A tryptophan marks this site, sitting on a helix among acidic side chains and close to a hydrophobic strand. The target is an alphaproteobacterial response regulator with CheY-like receiver, AAA-type ATPase and DNA-binding domains, of which this sequence may be one domain. The binder is a nanobody.

Target: MLSKVLIVEDEPLLRMLAVDLVEEAGFKALEAGDAEAAIILLETEIDIRILLTDIELPGPMDGLKLAAAVRDRWPPIRIIVVSGKQKPEASDLPKGGVFFSKPYDVWEMTDTLHEMAA

Starting nanobody: EVQLVESGGGVVQPGGSLRLSCAASGFTFSSYTMYWYRQAAGIERELIASIYPNGGTYYVDSVKGRFTISRDNSENTMYLQMNSLRAEDTGLYYCASKPPLSGRTPRRPIYWGQGTLVTVSS

All structures and outcomes come from comparing computed models, and none is measured. Numbering runs sequentially along each chain, with no antibody scheme.

Initially, the nanobody's Tyr35 (CDR1), Tyr52 and Tyr58 (CDR2) meet the target helix between Asp111 and Glu115. CDR3 reaches the target's Trp107, Glu108 and the strand from Val98 to Phe100. Each design builds on the running best, at first the starting nanobody.

## Position 58

Swapping tyrosine 58 to arginine puts the design far behind in the prediction. The tyrosine rests against target His114, whereas arginine forms a salt bridge with Glu24 and meets Trp107 and Thr110. The nanobody shifts and its Tyr52 leaves target Glu115 and Ala118, losses that may outweigh the new ion pair.

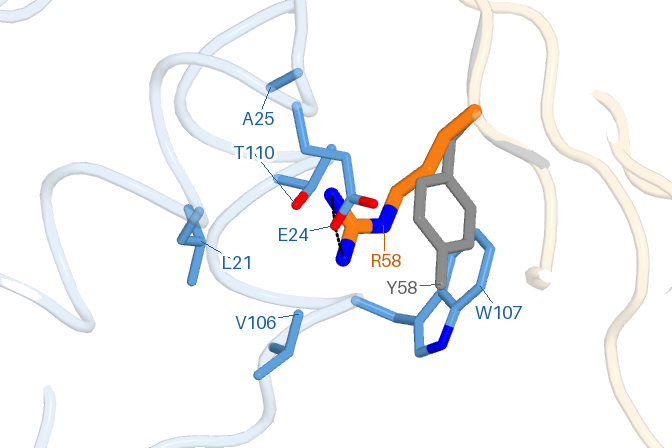
Tyrosine 58 (gray) to arginine (orange), with target residues including Glu24, Trp107 and Thr110 in blue. Only one of the repeated predictions is pictured each time, with dashes for its possible hydrogen bonds; the discussion ignores those that don't recur across predictions.

## Positions 58 and 105

Tyrosine 58 to methionine, with threonine 105 to arginine in CDR3, comes out far behind. The ring against target His114 is gone, and a long cation replaces a threonine that only grazes target Lys87 and Phe99. No reliable placement emerges, and neither swap can be singled out.

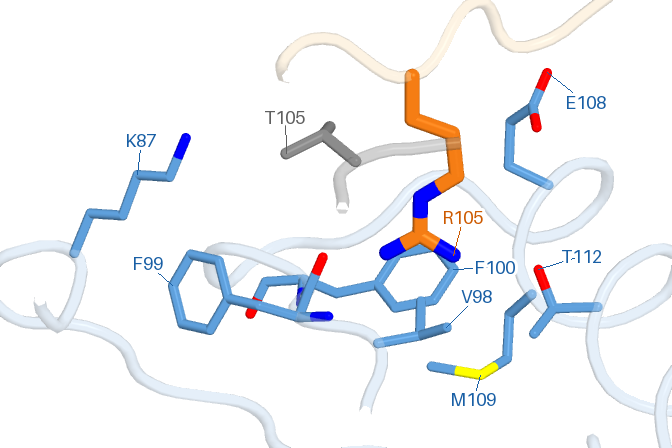
Threonine 105 to arginine, beside target Lys87 and Phe99.

## Position 54

With asparagine 54 to aspartate in CDR2, the prediction falls far behind. Asparagine merely brushes target Ala118, yet the variant cannot be placed with confidence. So faint a contact does not explain the result.

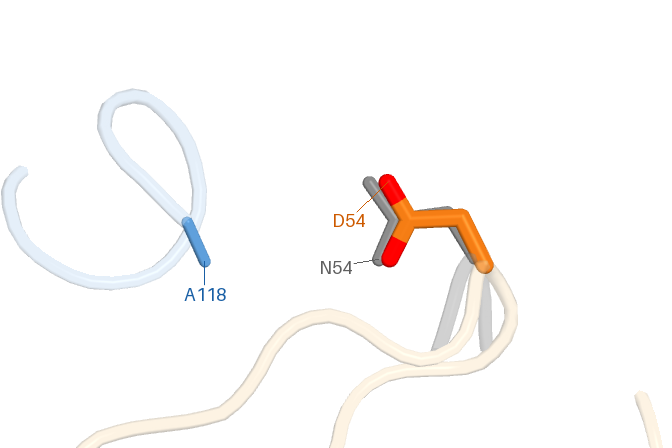
Asparagine 54 to aspartate, near target Ala118.

## Positions 57 and 107

Threonine 57 to tryptophan in CDR2 and arginine 107 to lysine in CDR3 together come out behind. Threonine hardly reaches target Ala118, while tryptophan lies against Glu24 and bonds to its backbone in a shifted complex. Lysine lacks the arginine's backbone hydrogen bond to target Glu108, so the exchange of contacts appears unfavorable.

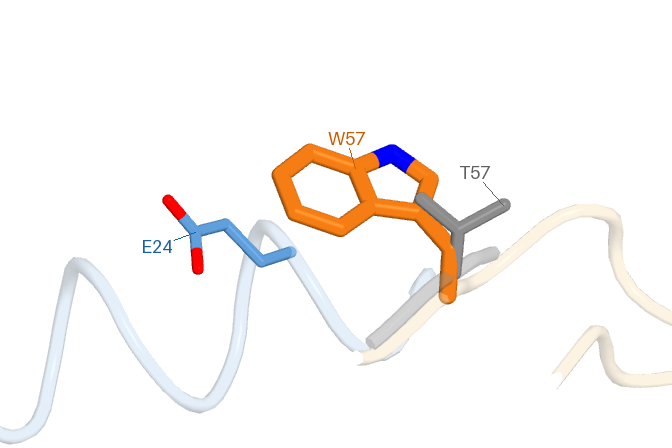
Threonine 57 to tryptophan, with target Glu24.

## Position 35

Changing tyrosine 35 to proline leaves the design far behind in the prediction. The tyrosine touches and hydrogen-bonds to target Asp111, and the variant has no dependable pose. Proline removes the hydroxyl donor and may also distort the nanobody's strand.

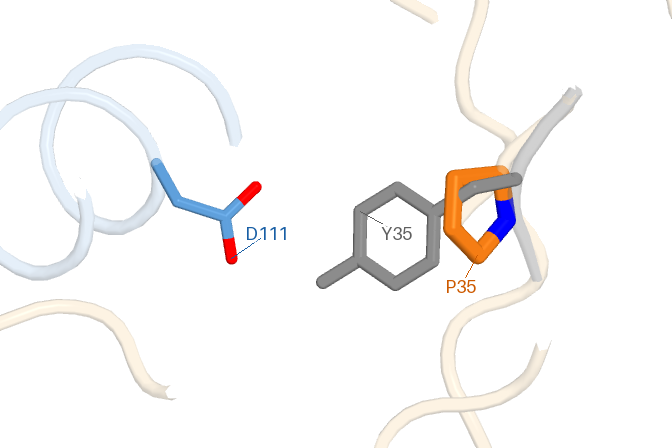
Tyrosine 35 to proline, with target Asp111.

## Positions 50 and 106

Serine 50 to methionine in CDR2, paired with proline 106 to glutamate in CDR3, lands far behind. Serine skims target Asp111, and proline nestles against Val98, Phe100 and Glu108. The new complex is uncertain, but a carboxylate plausibly suits that greasy, acidic patch poorly, and methionine may crowd the helix.

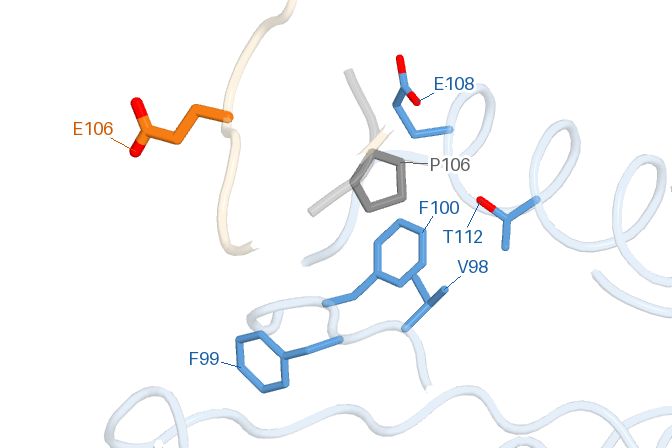
Proline 106 to glutamate, near target Val98, Phe100 and Glu108.

## Positions 52 and 58

The design with tyrosine 52 to histidine and tyrosine 58 to threonine trails far behind. The original rings share target His114, and Tyr52 also covers Glu115 and Ala118. Smaller side chains probably cover less of this helix end, though no trustworthy pose shows it.

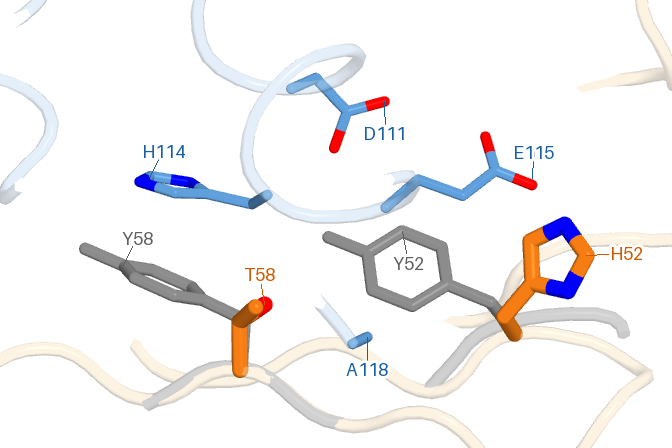
Tyrosine 52 to histidine and tyrosine 58 to threonine, near target His114, Glu115 and Ala118.

## Positions 106 and 107

Proline 106 to arginine plus arginine 107 to lysine comes out far behind in the prediction. The original pair touches target Val98 and Phe100 and offers Glu108 a backbone hydrogen bond. The variant finds no convincing position, perhaps because the loop loses proline's rigidity, although the swaps are not separated.

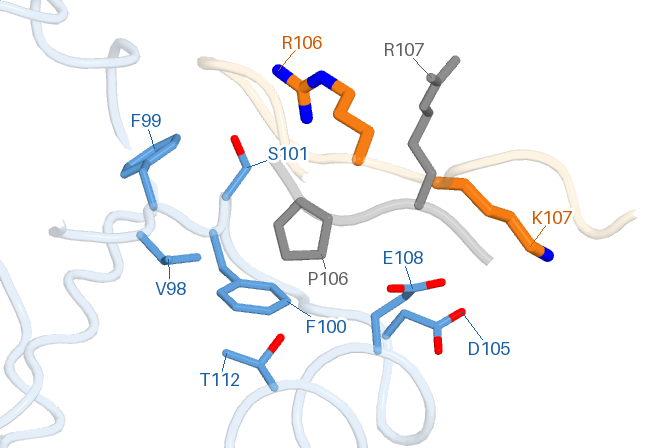
Proline 106 to arginine and arginine 107 to lysine, near target Val98, Phe100 and Glu108.

## Positions 98 and 109

Two CDR3 swaps, lysine 98 to asparagine and proline 109 to histidine, send the design far behind. Lysine pairs with target Glu108 and Asp111 through salt bridges that neutral asparagine cannot form. Proline has no lasting target contact but may shape the loop. The variant's placement is unresolved.

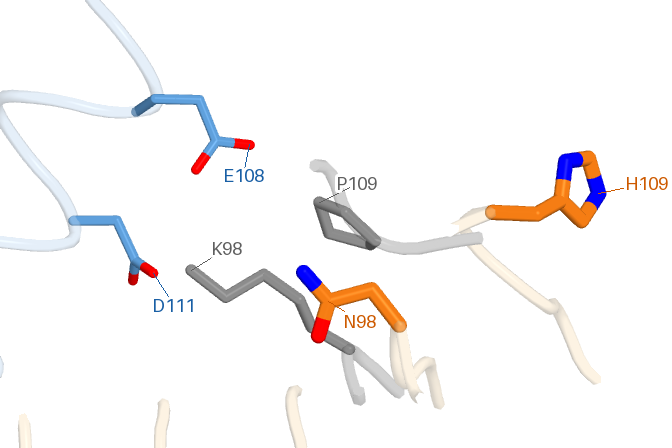
Lysine 98 to asparagine and proline 109 to histidine, with target Glu108 and Asp111.

## Position 106

Proline 106 to tyrosine finishes far behind the running best. Where proline fits against target Val98, Phe100 and Glu108, tyrosine holds no consistent contact, and the nanobody moves. This loop arrangement seems to prefer a compact, constrained residue.

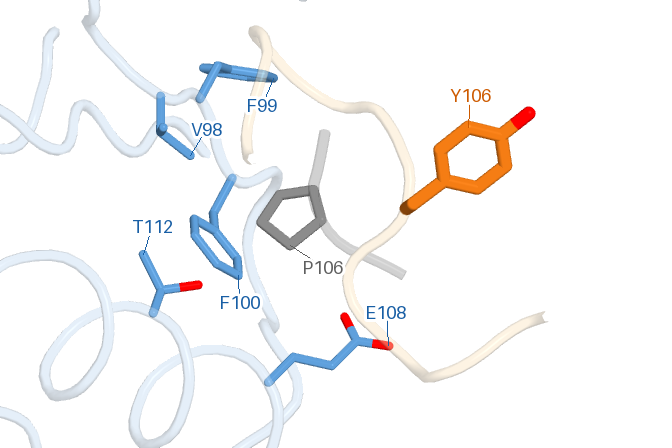
Proline 106 to tyrosine, with target Val98, Phe100 and Glu108.

## Position 108

After arginine 108 to histidine in CDR3, the design comes out behind in the prediction. Arginine forms a salt bridge with target Asp105 and lies along Trp107 and Glu108. Histidine manages only a hydrogen bond to Glu108 in an altered pose, probably because it is shorter and mostly uncharged.

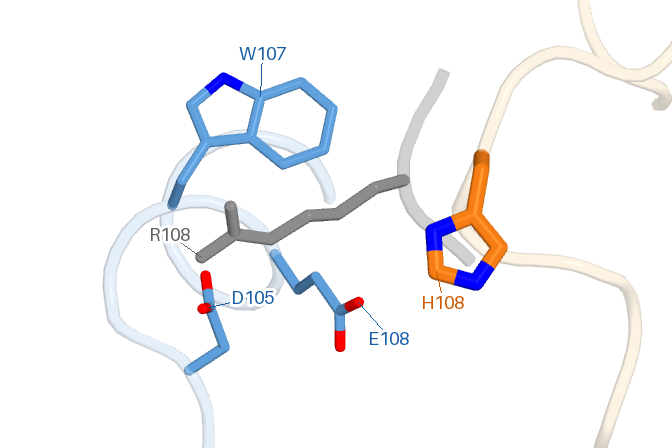
Arginine 108 to histidine, with target Asp105, Trp107 and Glu108.

## Positions 54 and 104

Asparagine 54 to aspartate, with arginine 104 to phenylalanine in CDR3, comes out ahead in the prediction. Arginine touches target Leu93 and hydrogen-bonds to the backbone of Pro94, Gly97 and Phe99. Phenylalanine instead settles among Lys87, Pro88, Ala90, Leu93 and Phe99, a largely nonpolar surface suited to a ring. Aspartate rests on target Ala118.

As the nanobody shifts, its Lys98 trades target Asp111 for Glu115, its Thr33 bonds to Glu115, and its framework Leu47 meets Trp107. Aspartate alone fared badly, which points toward phenylalanine or the combination, but phenylalanine is never tested alone. Both swaps enter the running best.

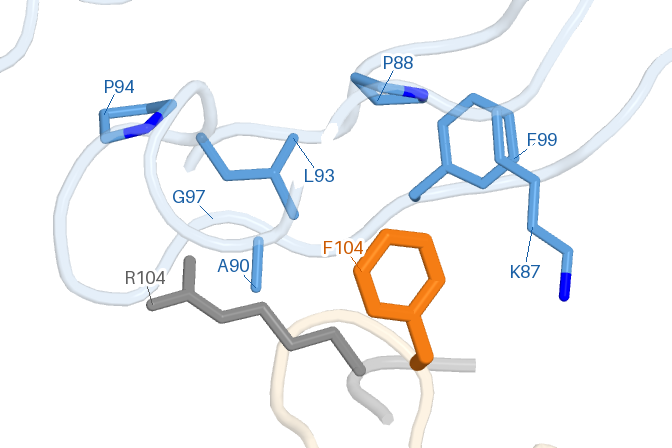
Arginine 104 to phenylalanine, among target Lys87, Pro88, Ala90, Leu93 and Phe99.

## Position 105

Threonine 105 to glycine moves the design far ahead in the prediction. Neither residue touches the target steadily, and the nanobody's Gly103 even loses a backbone hydrogen bond to target Gly97, so contacts do not explain the gain. Glycine may ease the turn beside Phe104. The swap is carried forward.

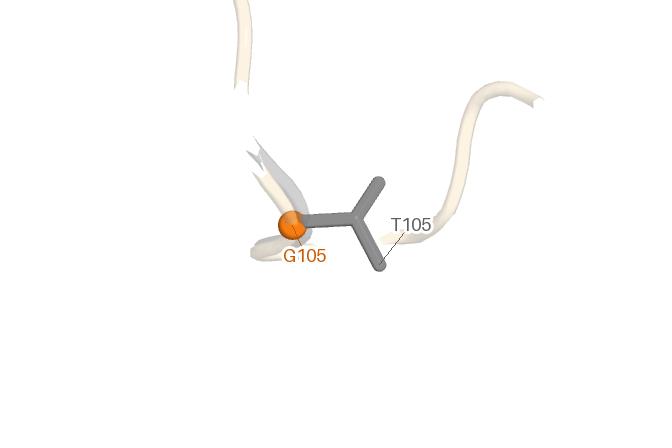
Threonine 105 to glycine, with no target residue near enough to draw.

## Positions 52 and 103

Combining tyrosine 52 to methionine with glycine 103 to tryptophan in CDR3 drops the design far behind the new running best. Methionine still touches target His114 and Glu115 but loses the hydrogen bond that tyrosine now makes to Asp111. Tryptophan spreads over target Val81, Leu93, Pro94 and the strand, while the nanobody's Phe104 loses Pro88. Either the missing hydroxyl or the added bulk could be responsible.

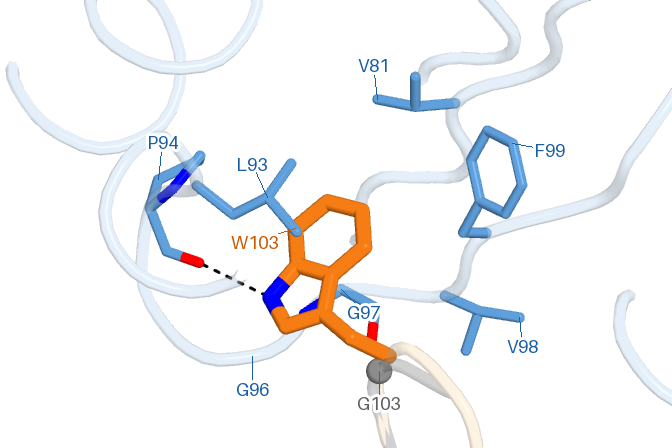
Glycine 103 to tryptophan, with target Val81, Leu93, Pro94 and Phe99.

## Positions 104 and 107

Phenylalanine 104 to valine and arginine 107 to threonine jointly come out far behind. Valine reaches only target Ala90 and Leu93. Arginine, which now bonds to the backbone of target Phe99 and leans on Phe100 and Glu108, gives way to a threonine that just grazes Glu108. The nanobody's Arg108 also loses target Asp105 and Trp107. Shorter reach at either position may contribute.

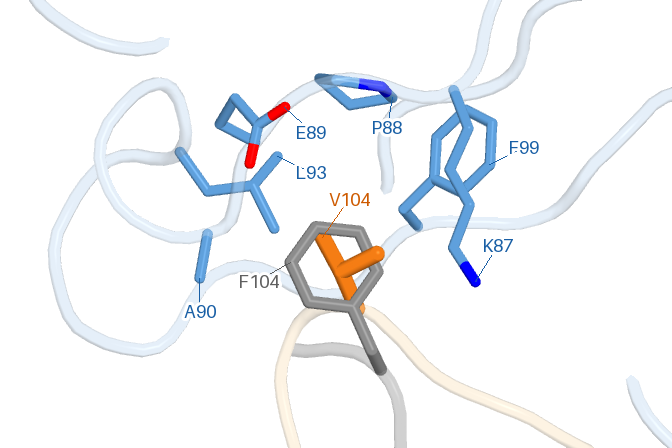
Phenylalanine 104 to valine, with target Pro88, Ala90, Leu93 and Phe99.

## Positions 102 and 103

With serine 102 to threonine and glycine 103 to tyrosine, both in CDR3, the design comes out about level in the prediction. Either residue at 102 scarcely meets target Gly97 and Val98. Tyrosine keeps glycine's backbone bond to target Phe99 and adds contacts around Leu93, Pro94 and Gly97. These may be offset as the nanobody's Asp54 loses Ala118 and its Phe104 loses Pro88. Neither swap is kept.

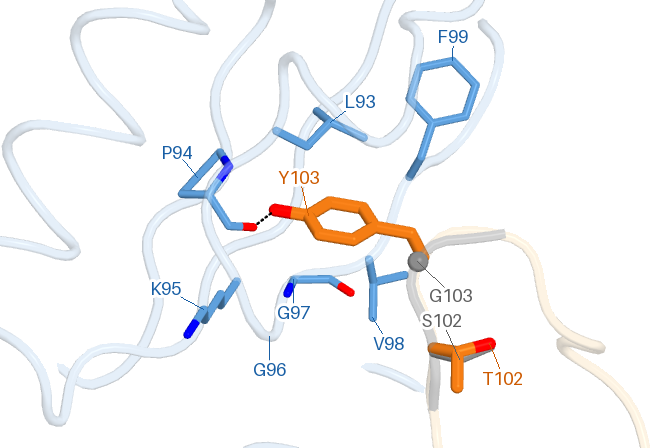
Serine 102 to threonine and glycine 103 to tyrosine, with target Leu93, Pro94, Gly97 and Phe99.

## Positions 33 and 107

Threonine 33 to glutamine in CDR1, alongside arginine 107 to serine, falls far behind. Threonine hydrogen-bonds to target Glu115, and arginine spans Phe99, Phe100 and Glu108. The variant has no credible pose, possibly because both helix and strand contacts are disturbed.

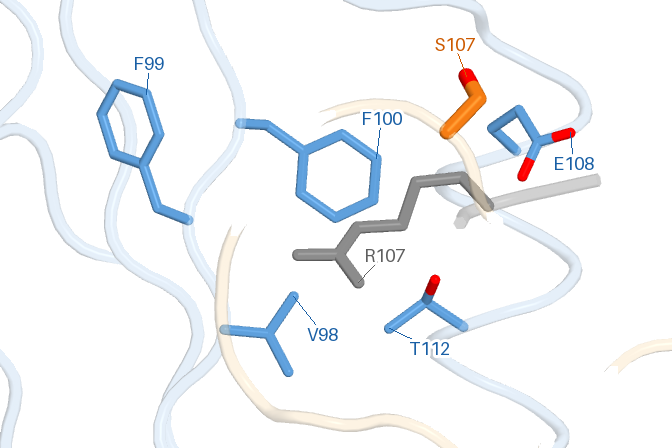
Arginine 107 to serine, with target Phe99, Phe100 and Glu108.

## What the target wants

The overall best carries asparagine 54 to aspartate, arginine 104 to phenylalanine and threonine 105 to glycine. It comes out far ahead of the start, with a confidently predicted interface.

Final nanobody: EVQLVESGGGVVQPGGSLRLSCAASGFTFSSYTMYWYRQAAGIERELIASIYPDGGTYYVDSVKGRFTISRDNSENTMYLQMNSLRAEDTGLYYCASKPPLSGFGPRRPIYWGQGTLVTVSS

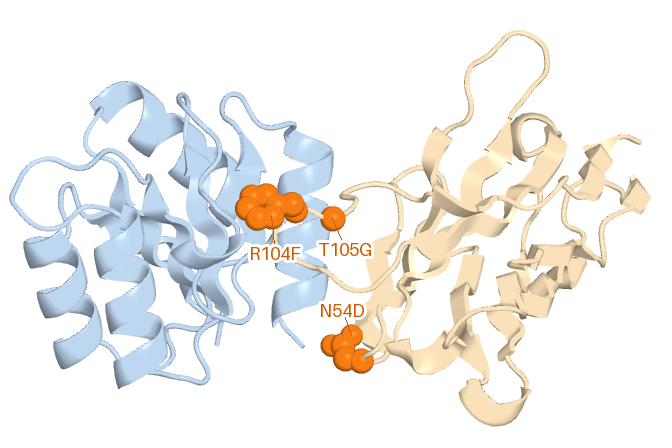
The final complex, with the target pale blue, the nanobody pale orange and the changed side chains as orange spheres.

Along the target's acidic helix and adjoining loop, the predictions favor hydrogen-bond donors and long cations. The nanobody's Tyr35 and Tyr52 bond to Asp111, its Thr33 and Lys98 engage Glu115, and its Arg108 pairs with Asp105 and Glu108. Nonpolar contacts accompany them, with its Leu47 on target Trp107 and its Leu101 on target Thr112 and Met116.

Beside the strand, they favor a binder with an aromatic ring at 104 against target Leu93 and Phe99, glycine at 105, arginine at 107 reaching target Phe100, and backbone pairing from 103 to Phe99. Aspartate at 54 is favored only in the company of Phe104.

The predictions generally disfavor designs that replace the binder's tyrosines at 35, 52 or 58, shorten its interface cations, or remove Pro106, although much of that evidence comes from paired swaps. Designs with a large ring at 103 gain contacts without any predicted advantage.